Student: How can a nanobody grip a surface that mixes greasy side chains, lysines and exposed backbone? That is the problem at this site on a DsrE family protein from Leptospirillum.

The target is: MACTTFSCGRAEHEPKKLVPRVLFMKTGILLSTHPEKGDARLVRSLVEEALKREDKVYLYLLDDATLYLRESWPNDLVDRGVHVYSCAYGAQNRKIYDSGKTTFCGLVVLTQLMEGCDRFVSFN

The starting nanobody is: QVQLQESGGGLVQAGGSLRLSCAASGSIDSDDVMGWYRQAPGKQREFVAISAFEGTDYAGSVKGRFTISRDNAKNTVYLQMNSLEPEDTAVYYCNVSKGGRQYWGQGTQVTVSA

Predicted complex (target, then binder):
């Protein structure tokens, strides 16, 4: 789990250490393209890599990507601990009223993810 | 696991105000998302307000009239509802998204009479 560094010499004690990188990186992903463009496969692969690194993973579904709420994989990601948000306005405009296991929200959440994540990738 | 207890619903005349509260069991971190949703009879549950990170967001139909706030020390989120309209009549549900999972309260009835 944690990495430690040892000091040498007269010791003291203080284990001087370079703290290794933060173990819990935050990876955010914006997906806004229509399912027919096929970006979901790349997004899901990116999520798998981030989960292997034990990142906290956030996915935001915007615009045409809210159509993915008709599919099962966003719910599957939530079951695996991914924070999945869906634009309420975009979904409503596409007559999708059930967020499933995802969280309906507005654009403020997206801007907060862009500011707060250590890595942020968008598919537009 | 997170358990949520809503309170503050009731009957109010149009133009009136109500304040909803939702107390969560366990600690709520700054990364946790808390919000309010509502469901009128025969309709789908809809987003009302959300408090996420350092920001808030509102459904267009309630913006300017409703205010969400949170007290992390008390693990509680509030919804101040002003200028209530009959169209606001619904069961209001508290939601917390923690660790990628959503937790829901049982809901509290708000009824706005004309």
């Amino acid at each position: 789990m944690a990495c430690t560094t040892f000091s040498c010499g007269r010791a003291e004690h203080e284990p001087k250490k370079l703290v290794p990188r933060v173990l819990f990186m935050k990876t955010g992903i914006l997906l806004s393209t229509h399912p027919e463009k096929g970006d979901a496969r790349l997004v899901r692969s990116l999520v798998e890599e981030a989960l292997k690194r034990e990142d906290k993973v956030y996915l935001y579904l915007l615009d045409d990507a809210t159509l993915y709420l008709r599919e099962s994989w966003p719910n599957d990601l939530v079951d695996r601990g991914v924070h999945v948000y869906s634009c309420a306005y975009g979904a409503q405009n596409r007559k999708i009223y059930d967020s499933g296991k995802t969280t309906f929200c507005g654009l403020v959440v997206l801007t907060q993810l862009m500011e707060g994540c250590d890595r942020f990738v968008s598919f537009n | 696991q997170v358990q949520l207890q809503e309170s503050g619903g009731g009957l109010v005349q149009a133009g009136g105000s109500l304040r909803l509260s939702c107390a969560a069991s366990g600690s709520i971190d700054s990364d946790d998302v808390m919000g309010w949703y509502r469901q009128a009879p025969g309709k789908q549950r809809e987003f009302v307000a959300i408090s996420a990170f350092e920001g808030t967001d509102y459904a267009g139909s309630v913006k300017g009239r409703f205010t969400i706030s949170r007290d992390n020390a008390k693990n509680t989120v509030y919804l101040q509802m002003n200028s209530l309209e009959p169209e606001d009549t619904a069961v209001y549900y508290c939601n917390v998204s923690k660790g990628g999972r959503q937790y829901w309260g049982q809901g509290t009835q708000v009824t706005v009479s004309a």

Tutor: It must cover the nonpolar parts while giving buried polar groups partners. Every structure and outcome here is computed, not measured. Numbering runs sequentially along each chain, without an antibody scheme.

Student: What do the binder mutations Asp31Gly, Phe53Met and Gly55Pro do together?

Tutor: They are predicted to be very harmful. Asp31 in CDR1 forms salt bridges with target Lys26 and Lys56. In CDR2, Phe53 rests against target Tyr58, Gln112 and Leu113, while Gly55 grazes the site. The mutant has no reliable pose, and no single mutation can be blamed.

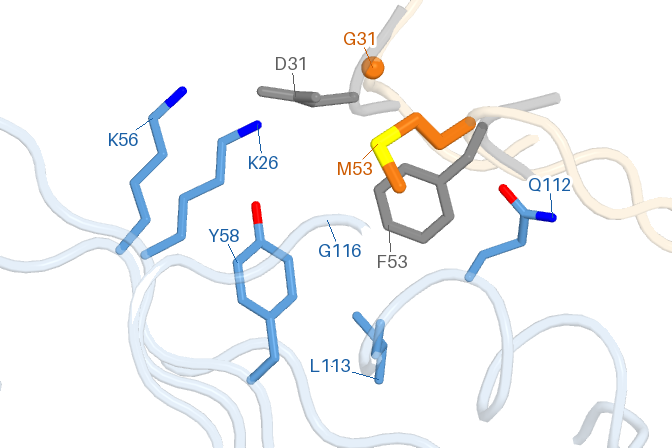
Phe53Met and Asp31Gly overlaid on the earlier pose near target Lys26, Lys56 and Tyr58, with old side chains gray, new ones orange and target residues blue. The close-ups each come from a single predicted structure, whose polar contacts are dashed; the text follows the consensus of the predictions, so the two can differ.

Student: And Asp57Gln, in CDR2?

Tutor: The calculation strongly disfavors it. Asp57 hydrogen-bonds to the backbone of target Gly106, Leu107 and Val108, where a helix begins; glutamine yields no dependable placement. A short carboxylate probably suits the free NH groups at that helix end.

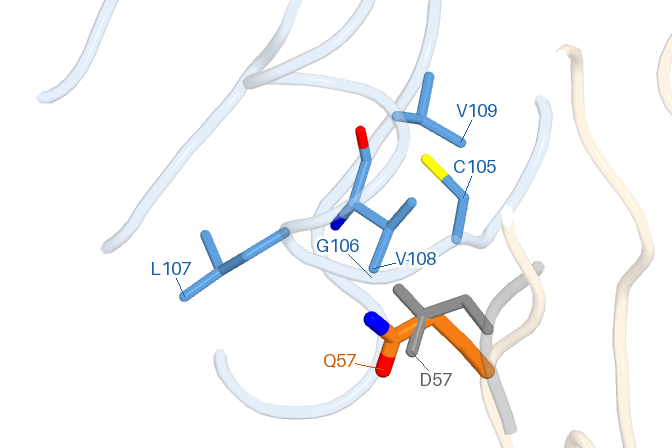
Asp57Gln beside target Gly106, Leu107 and Val108.

Student: What about Val33Gly, Phe53Tyr and Asp57Glu?

Tutor: That mutant is a much poorer predicted binder, without a settled pose. Glycine removes the CDR1 side chain lying against target Tyr85, tyrosine adds a hydroxyl, and glutamate keeps the charge but lengthens its reach. Their effects cannot be separated.

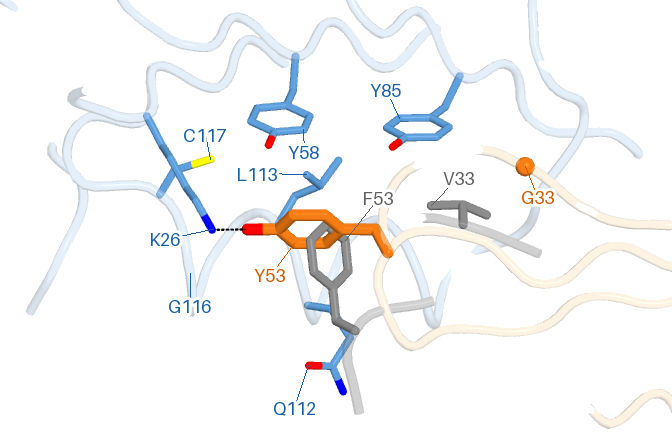
Phe53Tyr and Val33Gly with target Tyr58, Tyr85 and Leu113.

Student: Asp31Leu with Gly99Met?

Tutor: The pair is predicted to be very harmful, and its docking is uncertain. Leucine cannot form aspartate's salt bridges, and methionine adds bulk where CDR3 skims target Gly81 and His83. Either could matter.

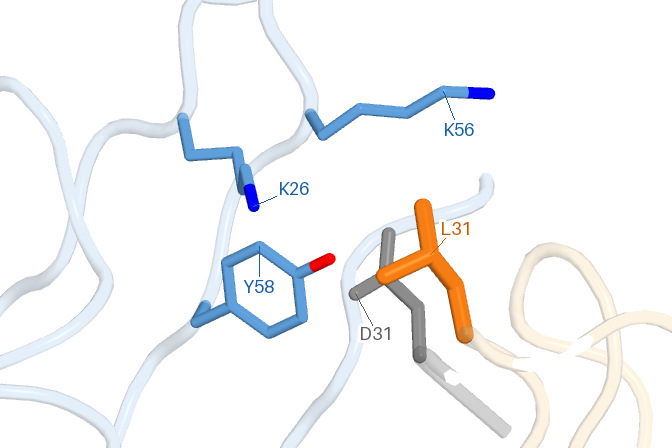
Asp31Leu near target Lys26, Lys56 and Tyr58.

Student: How does Val33Ile fare?

Tutor: It is disfavored by the calculation. Isoleucine still leans on target Tyr85, but binder Ile50 loses contact with target Cys105. The extra carbon may nudge the neighboring packing apart.

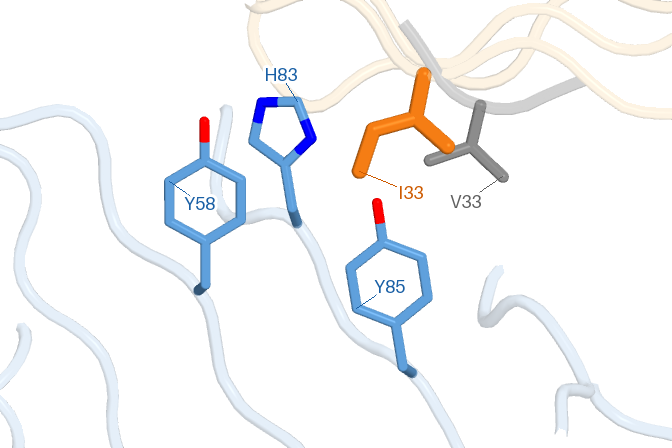
Val33Ile beside target Tyr58, His83 and Tyr85.

Student: And Asp31Ala with Gly55Arg?

Tutor: This is a far poorer predicted binder, with no trustworthy pose. Alanine gives up the charge facing the target's lysines, while arginine introduces a long cation near target Val108 and Gln112. Neither mutation is isolated.

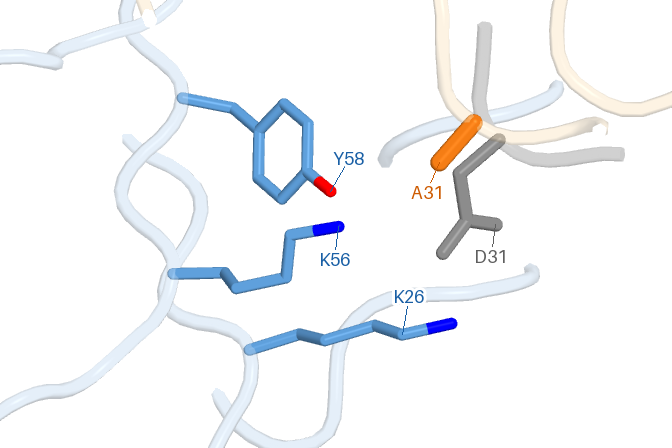
Asp31Ala near target Lys26, Lys56 and Tyr58.

Student: What happens with Phe53Trp and Asp57Gly?

Tutor: The calculation strongly disfavors them and cannot place the mutant convincingly. Glycine removes the carboxylate that binds the target backbone, which could suffice, so we learn little about the larger ring.

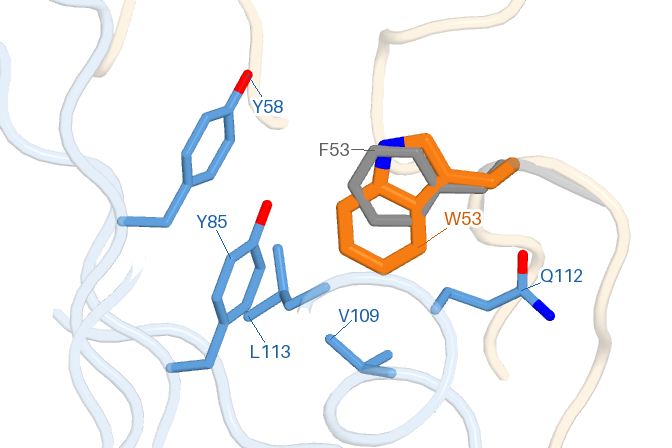
Phe53Trp overlaid on the earlier pose among target Tyr58, Tyr85, Gln112 and Leu113.

Student: What about Phe53Tyr, Gly55Thr and Ser97Glu?

Tutor: Together they are predicted to be helpful, and this mutant becomes the running best. Tyr53 trades contact with target Tyr58 for packing and a hydrogen bond with Tyr85. Thr55 settles against target Val108 and Gln112, which glycine only brushed. In CDR3, Glu97 hydrogen-bonds to target His83 and Tyr85, apparently reaching farther than serine. These gains seem to outweigh losing Asp31's bridge to target Lys26 and Asp57's bond to target Gly106, though the credit cannot be divided.

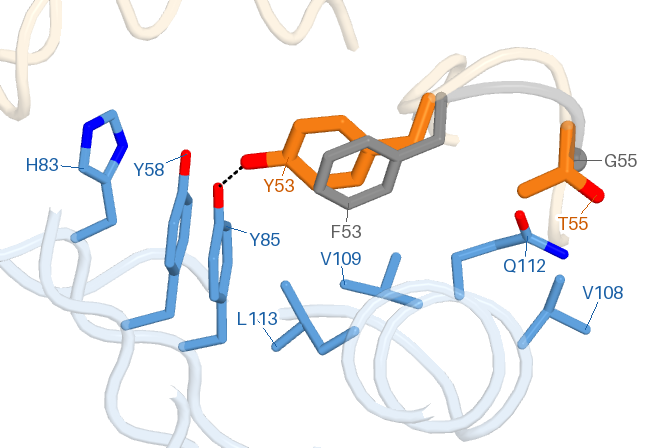
Phe53Tyr and Gly55Thr with target Tyr85, Val108 and Gln112.

Student: Building on that, what does Gln102Asn do in CDR3?

Tutor: It gives a better predicted binder and is carried forward. The amide keeps its hydrogen bonds to the backbone of target Lys101 and Thr102, and adds one to Thr103 that glutamine makes in the starting design but not after the previous mutations. The shorter side chain may fit this spacing better.

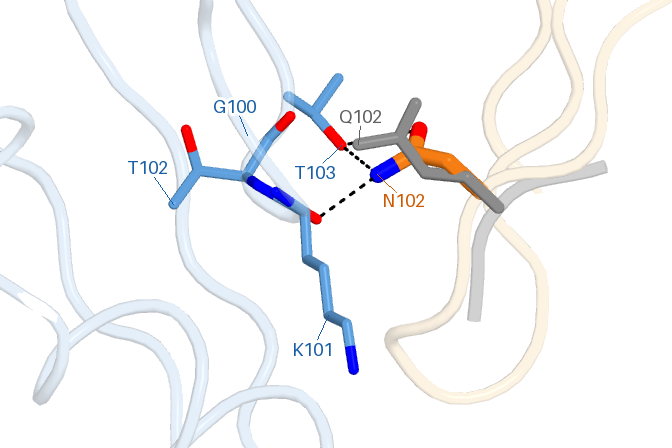
Gln102Asn beside target Lys101, Thr102 and Thr103.

Student: And Gly99Asn?

Tutor: It is predicted to be harmful. Asparagine, like glycine, makes only glancing contact with target Gly81 and His83, so the contacts do not explain the result.

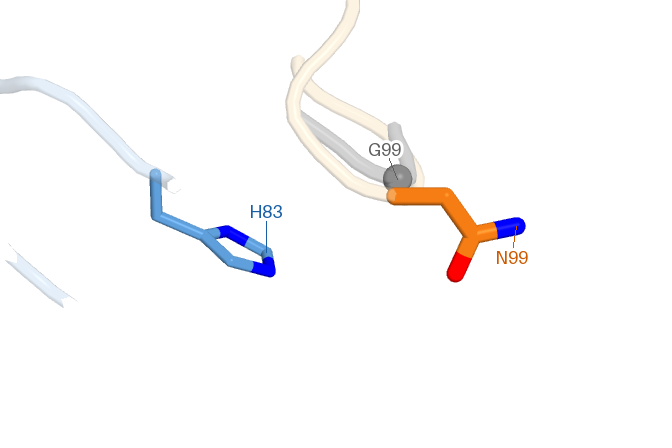
Gly99Asn near target His83.

Student: How about Tyr53Leu?

Tutor: The calculation disfavors it. Leucine keeps target Gln112 and Leu113, picks up Tyr58, and hydrogen-bonds to Gln112 through its own backbone. However, it loses tyrosine's contacts with target Tyr85 and Val109. An aromatic ring probably spans this patch better.

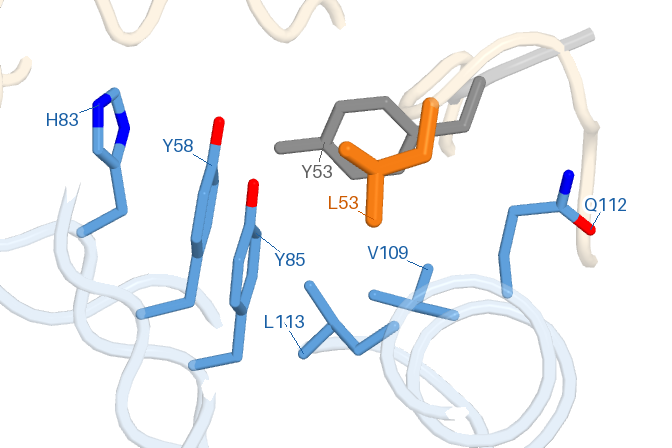
Tyr53Leu among target Tyr58, Tyr85, Val109 and Leu113.

Student: What does Gly100Asn do in CDR3?

Tutor: It makes a much poorer predicted binder. Where glycine lay lightly against the target, asparagine hydrogen-bonds to the backbone of Val78 and presses on Gly81. Meanwhile binder Glu97 loses both its hydrogen bond and its packing with target His83. Accommodating a side chain may displace the loop, costing more than the new bond supplies.

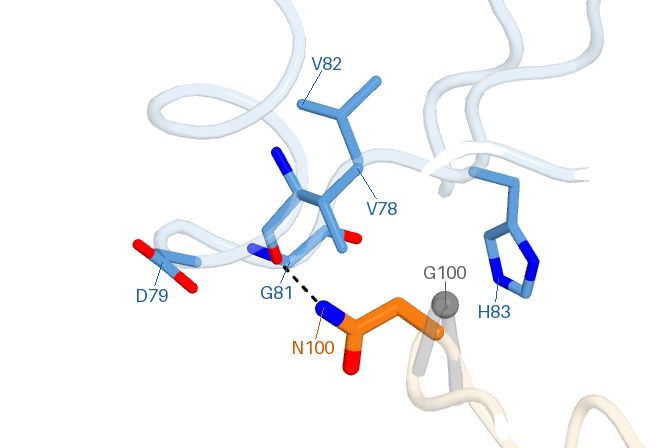
Gly100Asn near target Val78, Gly81 and His83.

Student: And Tyr53Phe with Thr56Glu?

Tutor: The pair is favored by the calculation and joins the running best. Phenylalanine gives up the hydrogen bond to target Tyr85 but still packs against it, Val109, Gln112 and Leu113, while regaining Tyr58. Glu56 in CDR2, like threonine, hardly meets target Val108. The hydroxyl looks dispensable, but either mutation could supply the gain.

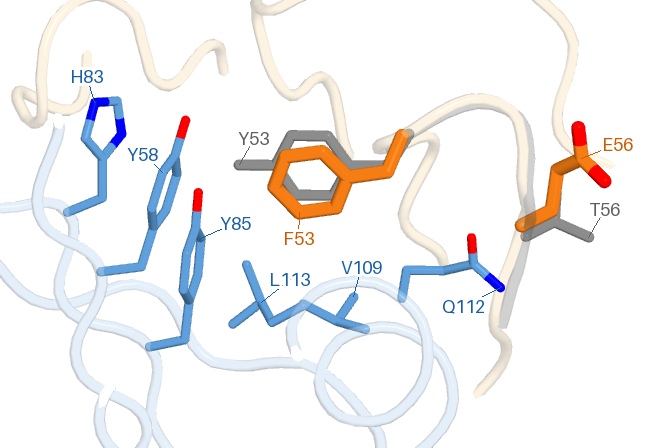
Tyr53Phe and Thr56Glu, with target Tyr58, Tyr85, Val109 and Leu113.

Student: What about Asp57Asn with Gly99Lys?

Tutor: They are predicted to be very harmful, leaving no credible pose. Asparagine keeps aspartate's size but drops its charge at the target's helix end, and lysine adds length and charge near target His83. Both are suspects.

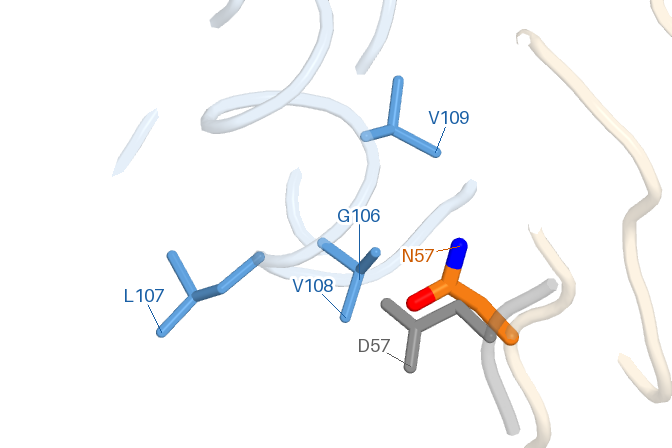
Asp57Asn beside target Gly106, Leu107 and Val108.

Student: And Asp57Ser alone?

Tutor: The calculation strongly disfavors that. Serine just brushes target Gly106, losing the packing there and on Val108, along with the backbone bonds to Leu107 and Val108. A small hydroxyl apparently cannot replace the carboxylate.

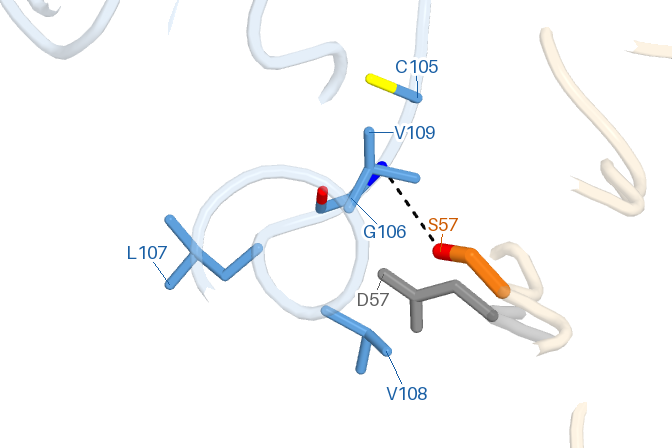
Asp57Ser beside target Gly106, Leu107 and Val108.

Student: How does Gly99Asn fare in the current running best?

Tutor: Again it is a poorer predicted binder, with the same faint contacts to target Gly81 and His83. Perhaps the loop needs glycine's backbone freedom, but the contacts cannot establish that.

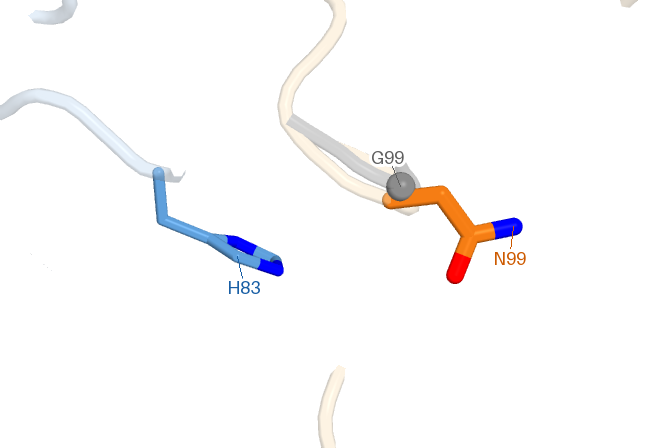
Gly99Asn with target His83.

Student: Which design is best overall?

Tutor: The one carrying Gly55Thr, Thr56Glu, Ser97Glu and Gln102Asn, with position 53 back to phenylalanine. It is a far better predicted binder than the start, with a confidently modelled interface.

Its sequence is: QVQLQESGGGLVQAGGSLRLSCAASGSIDSDDVMGWYRQAPGKQREFVAISAFETEDYAGSVKGRFTISRDNAKNTVYLQMNSLEPEDTAVYYCNVEKGGRNYWGQGTQVTVSA

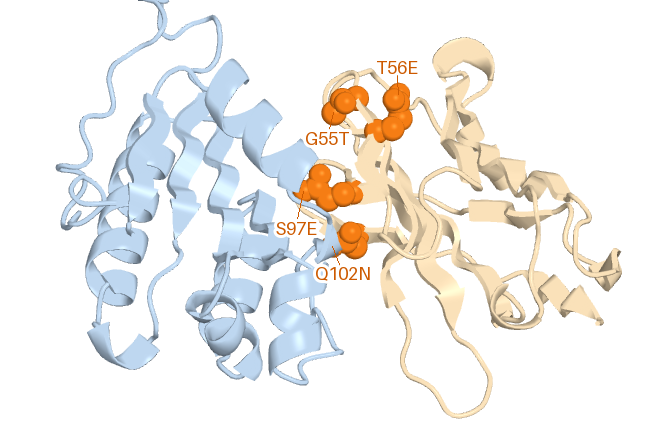
The final complex, with the target pale blue, the binder pale orange and side chains that differ from the start as orange spheres.

Student: So what does this target want from a binder?

Tutor: The predictions favor aspartate at binder position 57, against the helix backbone at target Leu107 and Val108. They favor an aromatic ring at 53, covering target Tyr85, Val109 and Leu113, and a short amide at 102, bonding to target Lys101 and Thr103. Thr55 against target Val108 and Glu97 against His83 and Tyr85 also fit, though they and Glu56 are favored only in combinations.

The framework contributes too, though none of these residues is varied: Tyr37 bonds to the backbone of target Phe104, Gln44 meets Tyr97, and Phe47 covers Ala88, Phe104 and Cys105. Keeping Asp31 opposite target Lys56 seems prudent, although it is never changed alone.

The predictions argue against replacing Asp57, putting leucine at 53, enlarging Val33 to isoleucine, or adding side chains at Gly99 and Gly100.